Target, major sperm protein isoform alpha from Ascaris suum: AQSVPPGDINTQPSQKIVFNAPYDDKHTYHIKITNAGGRRIGWAIKTTNMRRLSVDPPCGVLDPKEKVLMAVSCDTFNAATEDLNNDRITIEWTNTPDGAAKQFRREWFQGDGMVRRKNLPIEYNL

Starting nanobody: QVQLVESGGGLAKPGGSLRLSCVATGTINRILMMGWYRQAPGKDRELVAEISSRGDTNYADSVKGRFTISRDDAKNAVYLQMSDLKSEDTAVYYCNIFFYERRSGLYELVDYWGQGTRVTVSS

The predicted pose of the binder on its target:
């Protein structure tokens, strides 16, 4: 069966997510995810740290040119004692099957279609 | 493993009310999203309502003002209070949940679905 690669996404910010000290209060920023390709995609977020990092929504479906604002939050933590390196979120996306309803299904990522990924490292300014 | 048990479906008259319940059991991390979808004969499955871990809700336009979603995190349960029911609400209603499972040092989002509960609205 033919497997058409998913098109691009754009994110704003495009390179990394930056949180700024002090970390004695919850920080929330938004990432705009845009489907820059020509086909409907399903997308989901992987994370390295679910204890202090959270995302909302964690997944969805985007038609071509459609956008979503995803909140990325960092809970309070002690920057002097916790590991600040190697945190990231990963956006994964794939084409939805022809005829599928517009609702996210994780099984799309386990089929024979190609899955693309984009990493957004987390930078914690001190 | 994880199982979702739905209840509360059945027959209702137009203008009536039903309350759907769904309880997730098994080894489950904190649930991020919970929701209800429905599928009428000959139609695609559509979102009815969803609720985030922070309590933010999203409703299909066709049910706004008539249906209310809620969740009970202590019980890993999600509810759909349906009021002012219409014949157009006739469908099989499915609950779903999303939570992260740890896989090789990363957390990957997974979803589970119930088997569905039938709601029929007729005079």

The site comprises target strand residues I45 to T47, V55, D56 and C59, neighbouring loop residues such as M50 and P58, and a stretch from K102 to E107 that runs from loop into helix. The binder's CDR3 initially spans these regions, while its CDR1 rests on target P58, its CDR2 residue R54 forms a salt bridge with target D56, and its framework meets target Q103 and R105. Residues are numbered sequentially along each chain, not by an antibody scheme. All structures here are computed, and each effect on binding is inferred from the modelled interface rather than measured.

## Design 1: D111S

Binder D111, in CDR3, lies against target R106 and hydrogen-bonds to its backbone. With serine in its place, the design is expected to be a much stronger binder and becomes the running best. S111 still touches R106, without the hydrogen bond. Elsewhere, binder E50 gains a hydrogen bond to target Q103, binder Y100 reaches target M50 and P58, and the like-charged D56 residues of the two chains are no longer close. The smaller, neutral side chain may let the whole interface settle more favorably.

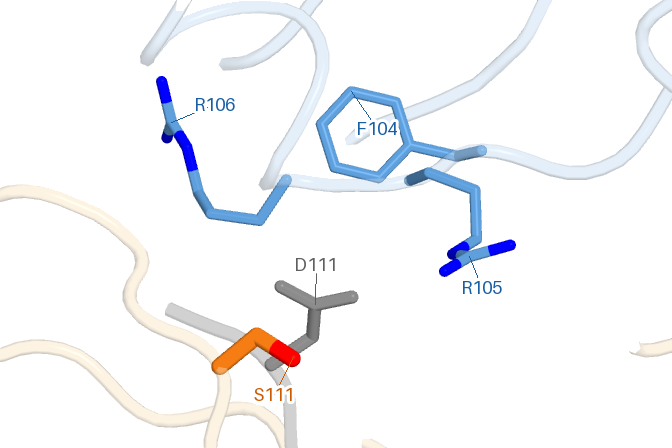
D111S beside target F104, R105 and R106, with the old side chain in gray, the new one in orange and target residues in blue. Here and below, any dashes link polar atoms that lie close in one sampled model; the text follows the consensus of the predictions, so the two can differ.

## Design 2: L109I

Isoleucine replaces CDR3 residue L109, which packs against target P58 and C59 and makes a backbone hydrogen bond to R106. Predicted binding is sharply reduced. No reliable pose emerges, but since the two residues are isomers, shape probably matters here beyond hydrophobicity alone.

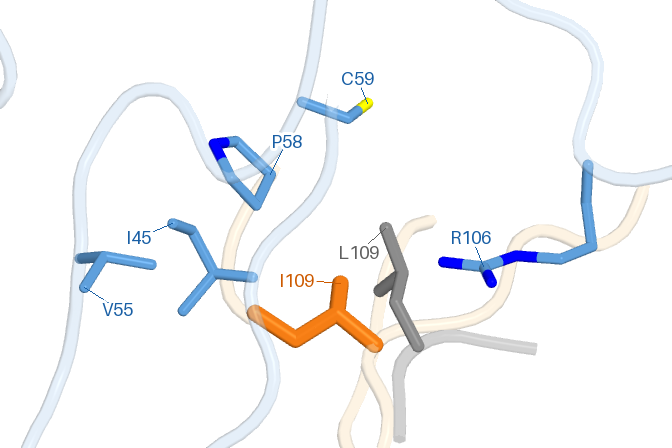
L109I with target I45, V55, P58, C59 and R106.

## Design 3: L109Q

The same leucine, resting on target P58 and C59, becomes glutamine. This design is predicted to bind far worse than the running best. Its placement is uncertain, though a polar amide would plausibly be costly to bury against this nonpolar patch.

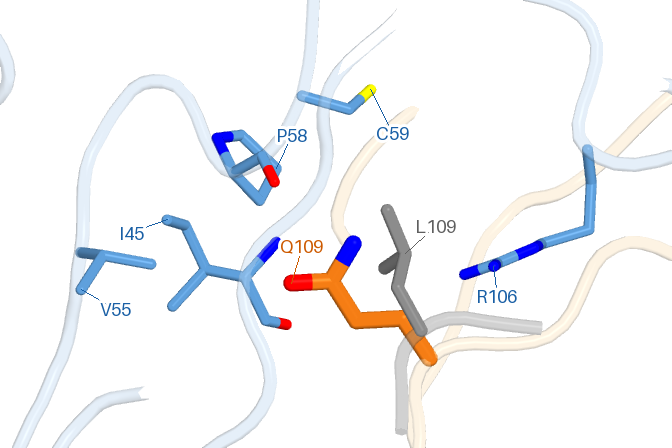
L109Q laid onto the earlier design's pose, near target P58, C59 and R106.

## Design 4: Y100W

Binder Y100, in CDR3, hydrogen-bonds to the backbone of target I45 and contacts I45, M50 and P58. Substituting tryptophan gives what is expected to be a much weaker binder. The complex cannot be modelled with confidence; the missing hydroxyl and the larger ring are both possible causes.

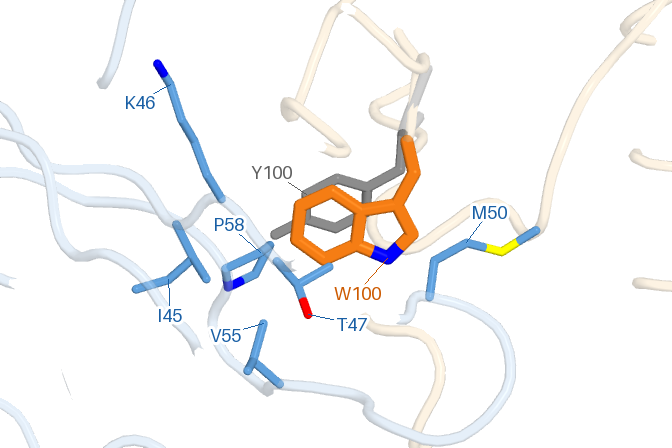
Y100W among target I45, T47, M50, V55 and P58.

## Design 5: Y107Q

Glutamine replaces binder Y107, which lies along target T47 to M50 and pairs backbone to backbone with T47. Predicted binding is greatly reduced, and no dependable arrangement is found. Glutamine could in principle keep the backbone bond, so the loss suggests that the aromatic ring helps hold this part of CDR3 in place.

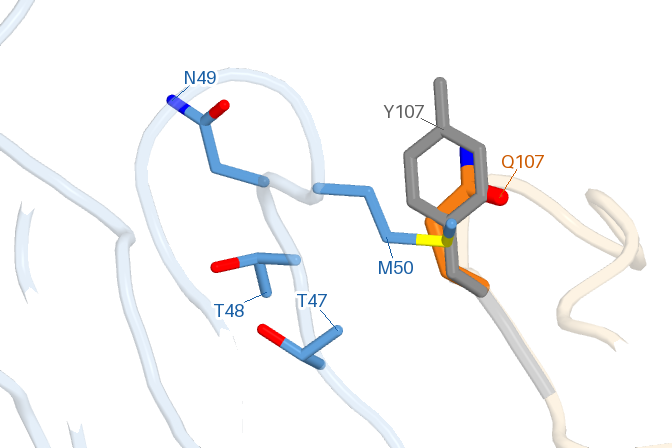
Y107Q alongside target T47, T48, N49 and M50.

## Design 6: N58K

Binder N58, in CDR2, only grazes target Q103 and is changed to lysine. The design is predicted to bind better, so N58K joins D111S in the running best. K58 hydrogen-bonds to Q103, and binder M33 gains contact with target C59. Lysine's length probably brings a donor within reach of the glutamine's amide.

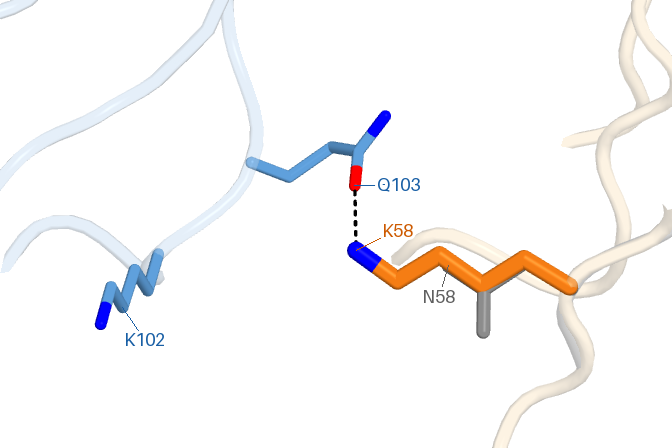
N58K near target K102 and Q103.

## Design 7: L109Q with K58

Glutamine again replaces binder L109 at target P58 and C59, now with K58 present. Predicted binding is again much reduced, with no trustworthy pose. The added CDR2 hydrogen bond apparently cannot compensate for losing the leucine.

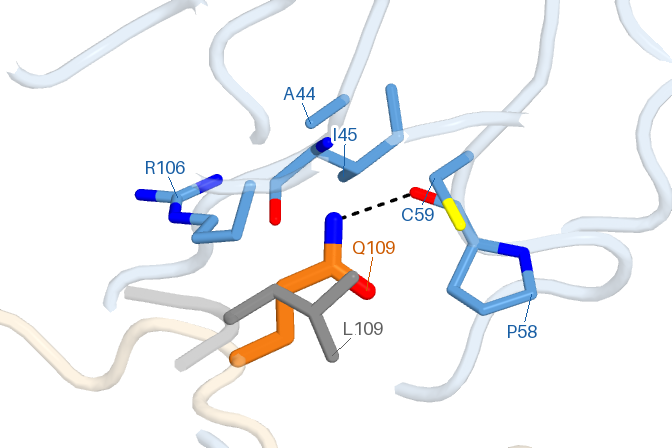
L109Q with target A44, I45, P58, C59 and R106.

## Design 8: K58L

Binder K58, hydrogen-bonded to target Q103, becomes leucine. The result is expected to be a weaker binder, and lysine stays. Like the original asparagine, L58 hardly meets Q103, which suggests that this position needs both reach and a polar tip.

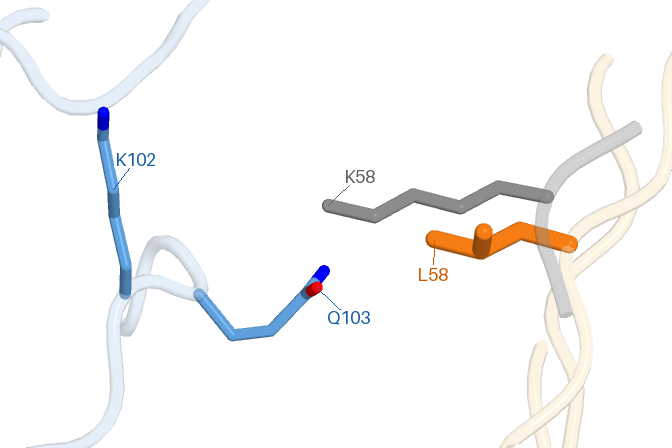
K58L near target K102 and Q103.

## Design 9: M33I

Isoleucine replaces CDR1 residue M33, which now touches target C59. Predicted binding is improved, and the substitution is carried forward with D111S and N58K. I33 sits against target P58 instead, while binder W113 loses its packing against target E107. A compact, less flexible hydrophobic side chain may fit the proline ring better than methionine does, although the contacts alone do not explain the gain.

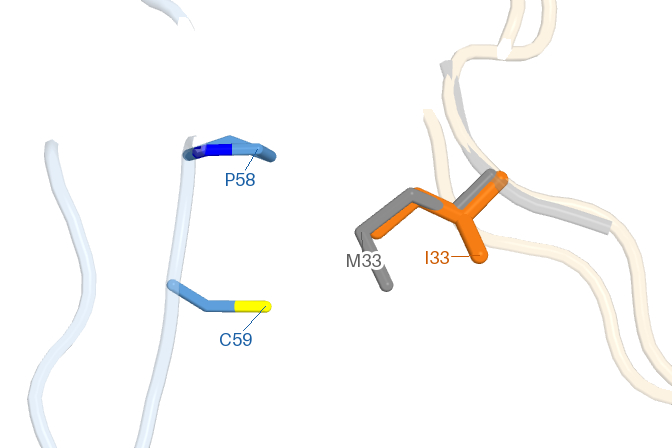
M33I beside target P58 and C59.

## Design 10: L109Y

In this running best, binder L109 still contacts target P58 and C59, and it is exchanged for tyrosine. The design is predicted to bind far worse. It has no well-defined pose; the rigid ring may be too large for the space that leucine fills.

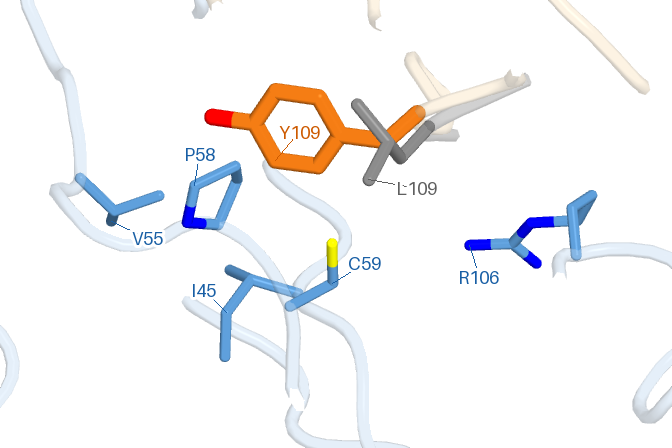
L109Y with target I45, V55, P58, C59 and R106.

## Design 11: L109W

Tryptophan takes the place of binder L109 against target P58 and C59. A much weaker binder is expected. The new contacts cannot be assigned reliably, but as with tyrosine, extra aromatic surface seems no substitute for leucine's fit.

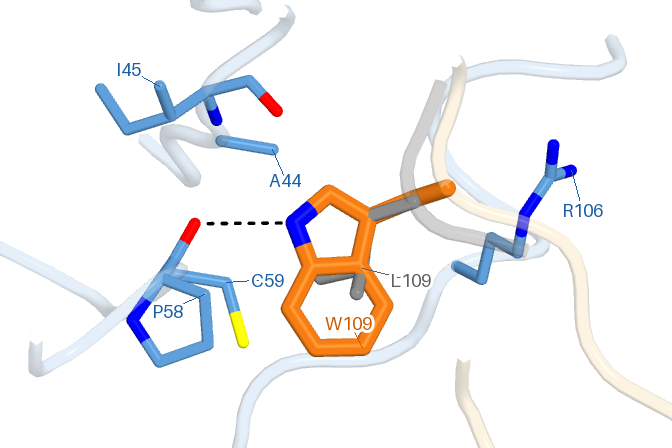
L109W with target A44, I45, P58, C59 and R106.

## Design 12: Y107R

Binder Y107, covering target T47 to M50, becomes arginine. Predicted binding is heavily reduced, and the binder's position is left unresolved. Arginine and glutamine are both flexible and polar, and presumably neither reproduces the broad face that tyrosine offers this loop.

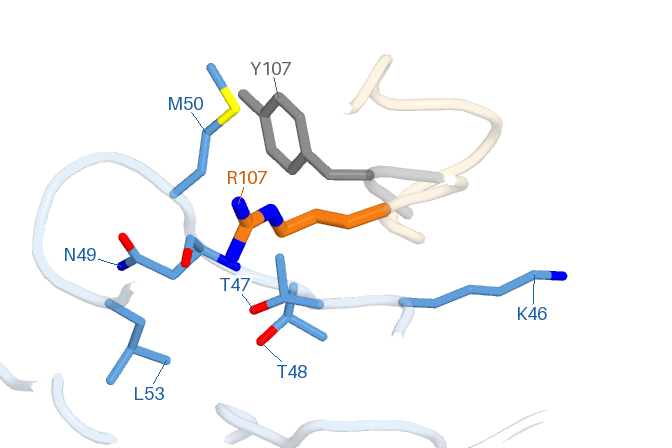
Y107R laid onto the earlier design's pose, with target K46 to M50 and L53.

## Design 13: Y100P

Proline replaces binder Y100, the partner of target I45, M50 and P58. This design is predicted to bind much worse and yields no convincing complex. Proline lacks tyrosine's reach and hydroxyl, and it may also distort the CDR3 backbone.

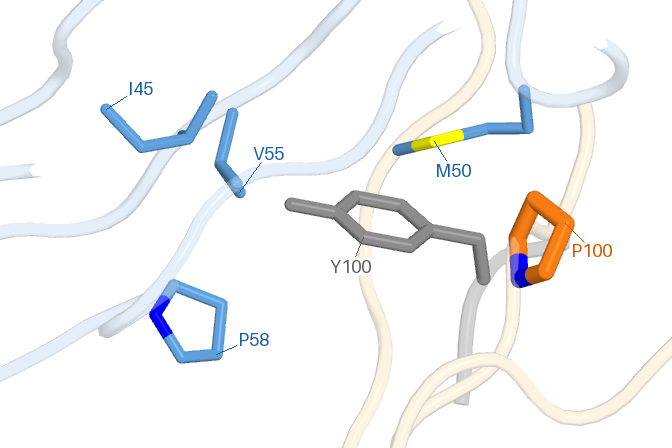
Y100P among target I45, M50, V55 and P58.

## Design 14: Y100T

The same tyrosine, hydrogen-bonded to the target I45 backbone, becomes threonine. The design is expected to be a far weaker binder. Its geometry is uncertain, but a hydroxyl on so short a side chain probably cannot reach I45, and no ring remains to cover M50 and P58.

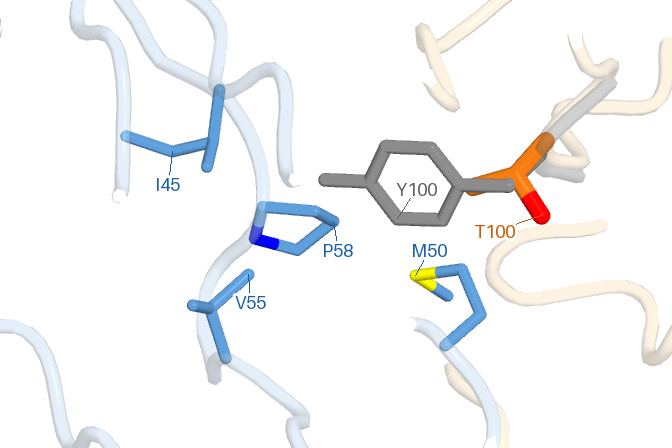
Y100T among target I45, M50, V55 and P58.

## Design 15: L109R

Arginine is substituted for binder L109 at target P58 and C59. Predicted binding is strongly reduced, without a credible pose. A positive charge would likely be unwelcome on this nonpolar patch, especially so near target R106.

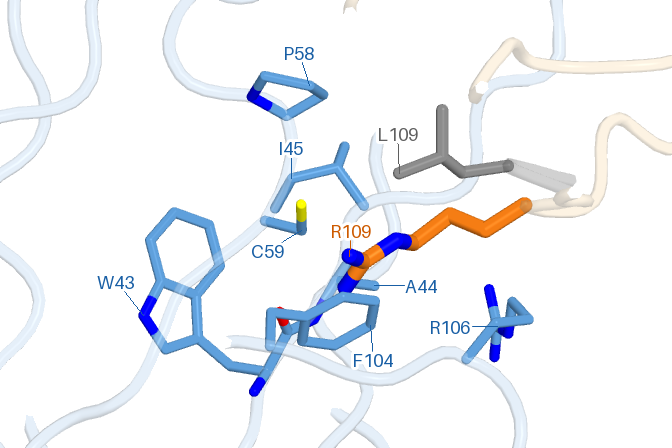
L109R laid onto the earlier design's pose, near target W43, P58, C59, F104 and R106.

## Design 16: Y100W with I33 and K58

Tryptophan again replaces binder Y100 at target I45, M50 and P58, now with I33 and K58 present. The design is predicted to bind worse than the running best, though the drop is smaller than in design 4. W100 contacts target I45, T47, M50 and V55, but loses P58 and the hydrogen bond to the I45 backbone. The new packing apparently does not repay those losses.

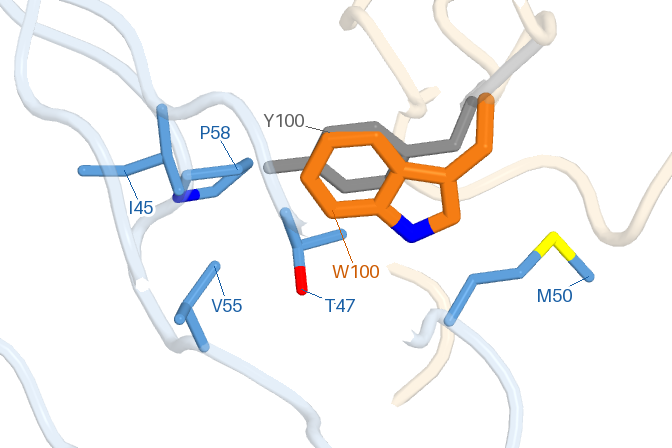
Y100W with target I45, T47, M50, V55 and P58.

## The overall best design

Design 9, carrying M33I, N58K and D111S, is the best overall. It is predicted to bind far better than the starting nanobody, and its interface is modelled with confidence.

Its sequence: QVQLVESGGGLAKPGGSLRLSCVATGTINRILIMGWYRQAPGKDRELVAEISSRGDTKYADSVKGRFTISRDDAKNAVYLQMSDLKSEDTAVYYCNIFFYERRSGLYELVSYWGQGTRVTVSS

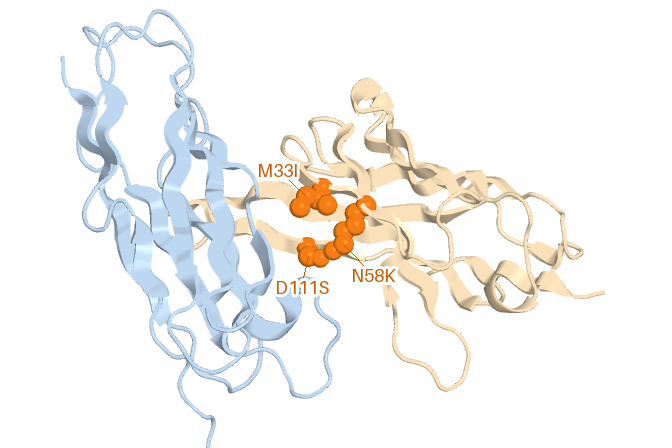
The whole final complex, with the target in pale blue, the binder in pale orange and the side chains that differ from the start as orange spheres.

## What the target asks of a binder

The predictions favor an interface carried by CDR3 residues Y100, Y107 and L109. Tyrosine at 100 combines ring packing with a hydrogen bond to the target I45 backbone, tyrosine at 107 covers target T47 to M50, and leucine at 109 fits against target P58 and C59. Around this core, they favor isoleucine at binder position 33 against target P58, a long hydrogen-bond donor such as lysine at 58 to join binder Y37 and E50 around target Q103, and small, neutral serine over aspartate at 111 beside target R106.

The changes to avoid, on these predictions, are beta-branched, aromatic, polar or positively charged replacements for binder L109, shorter or bulkier residues at 100, flexible polar residues at 107, and a nonpolar side chain at 58.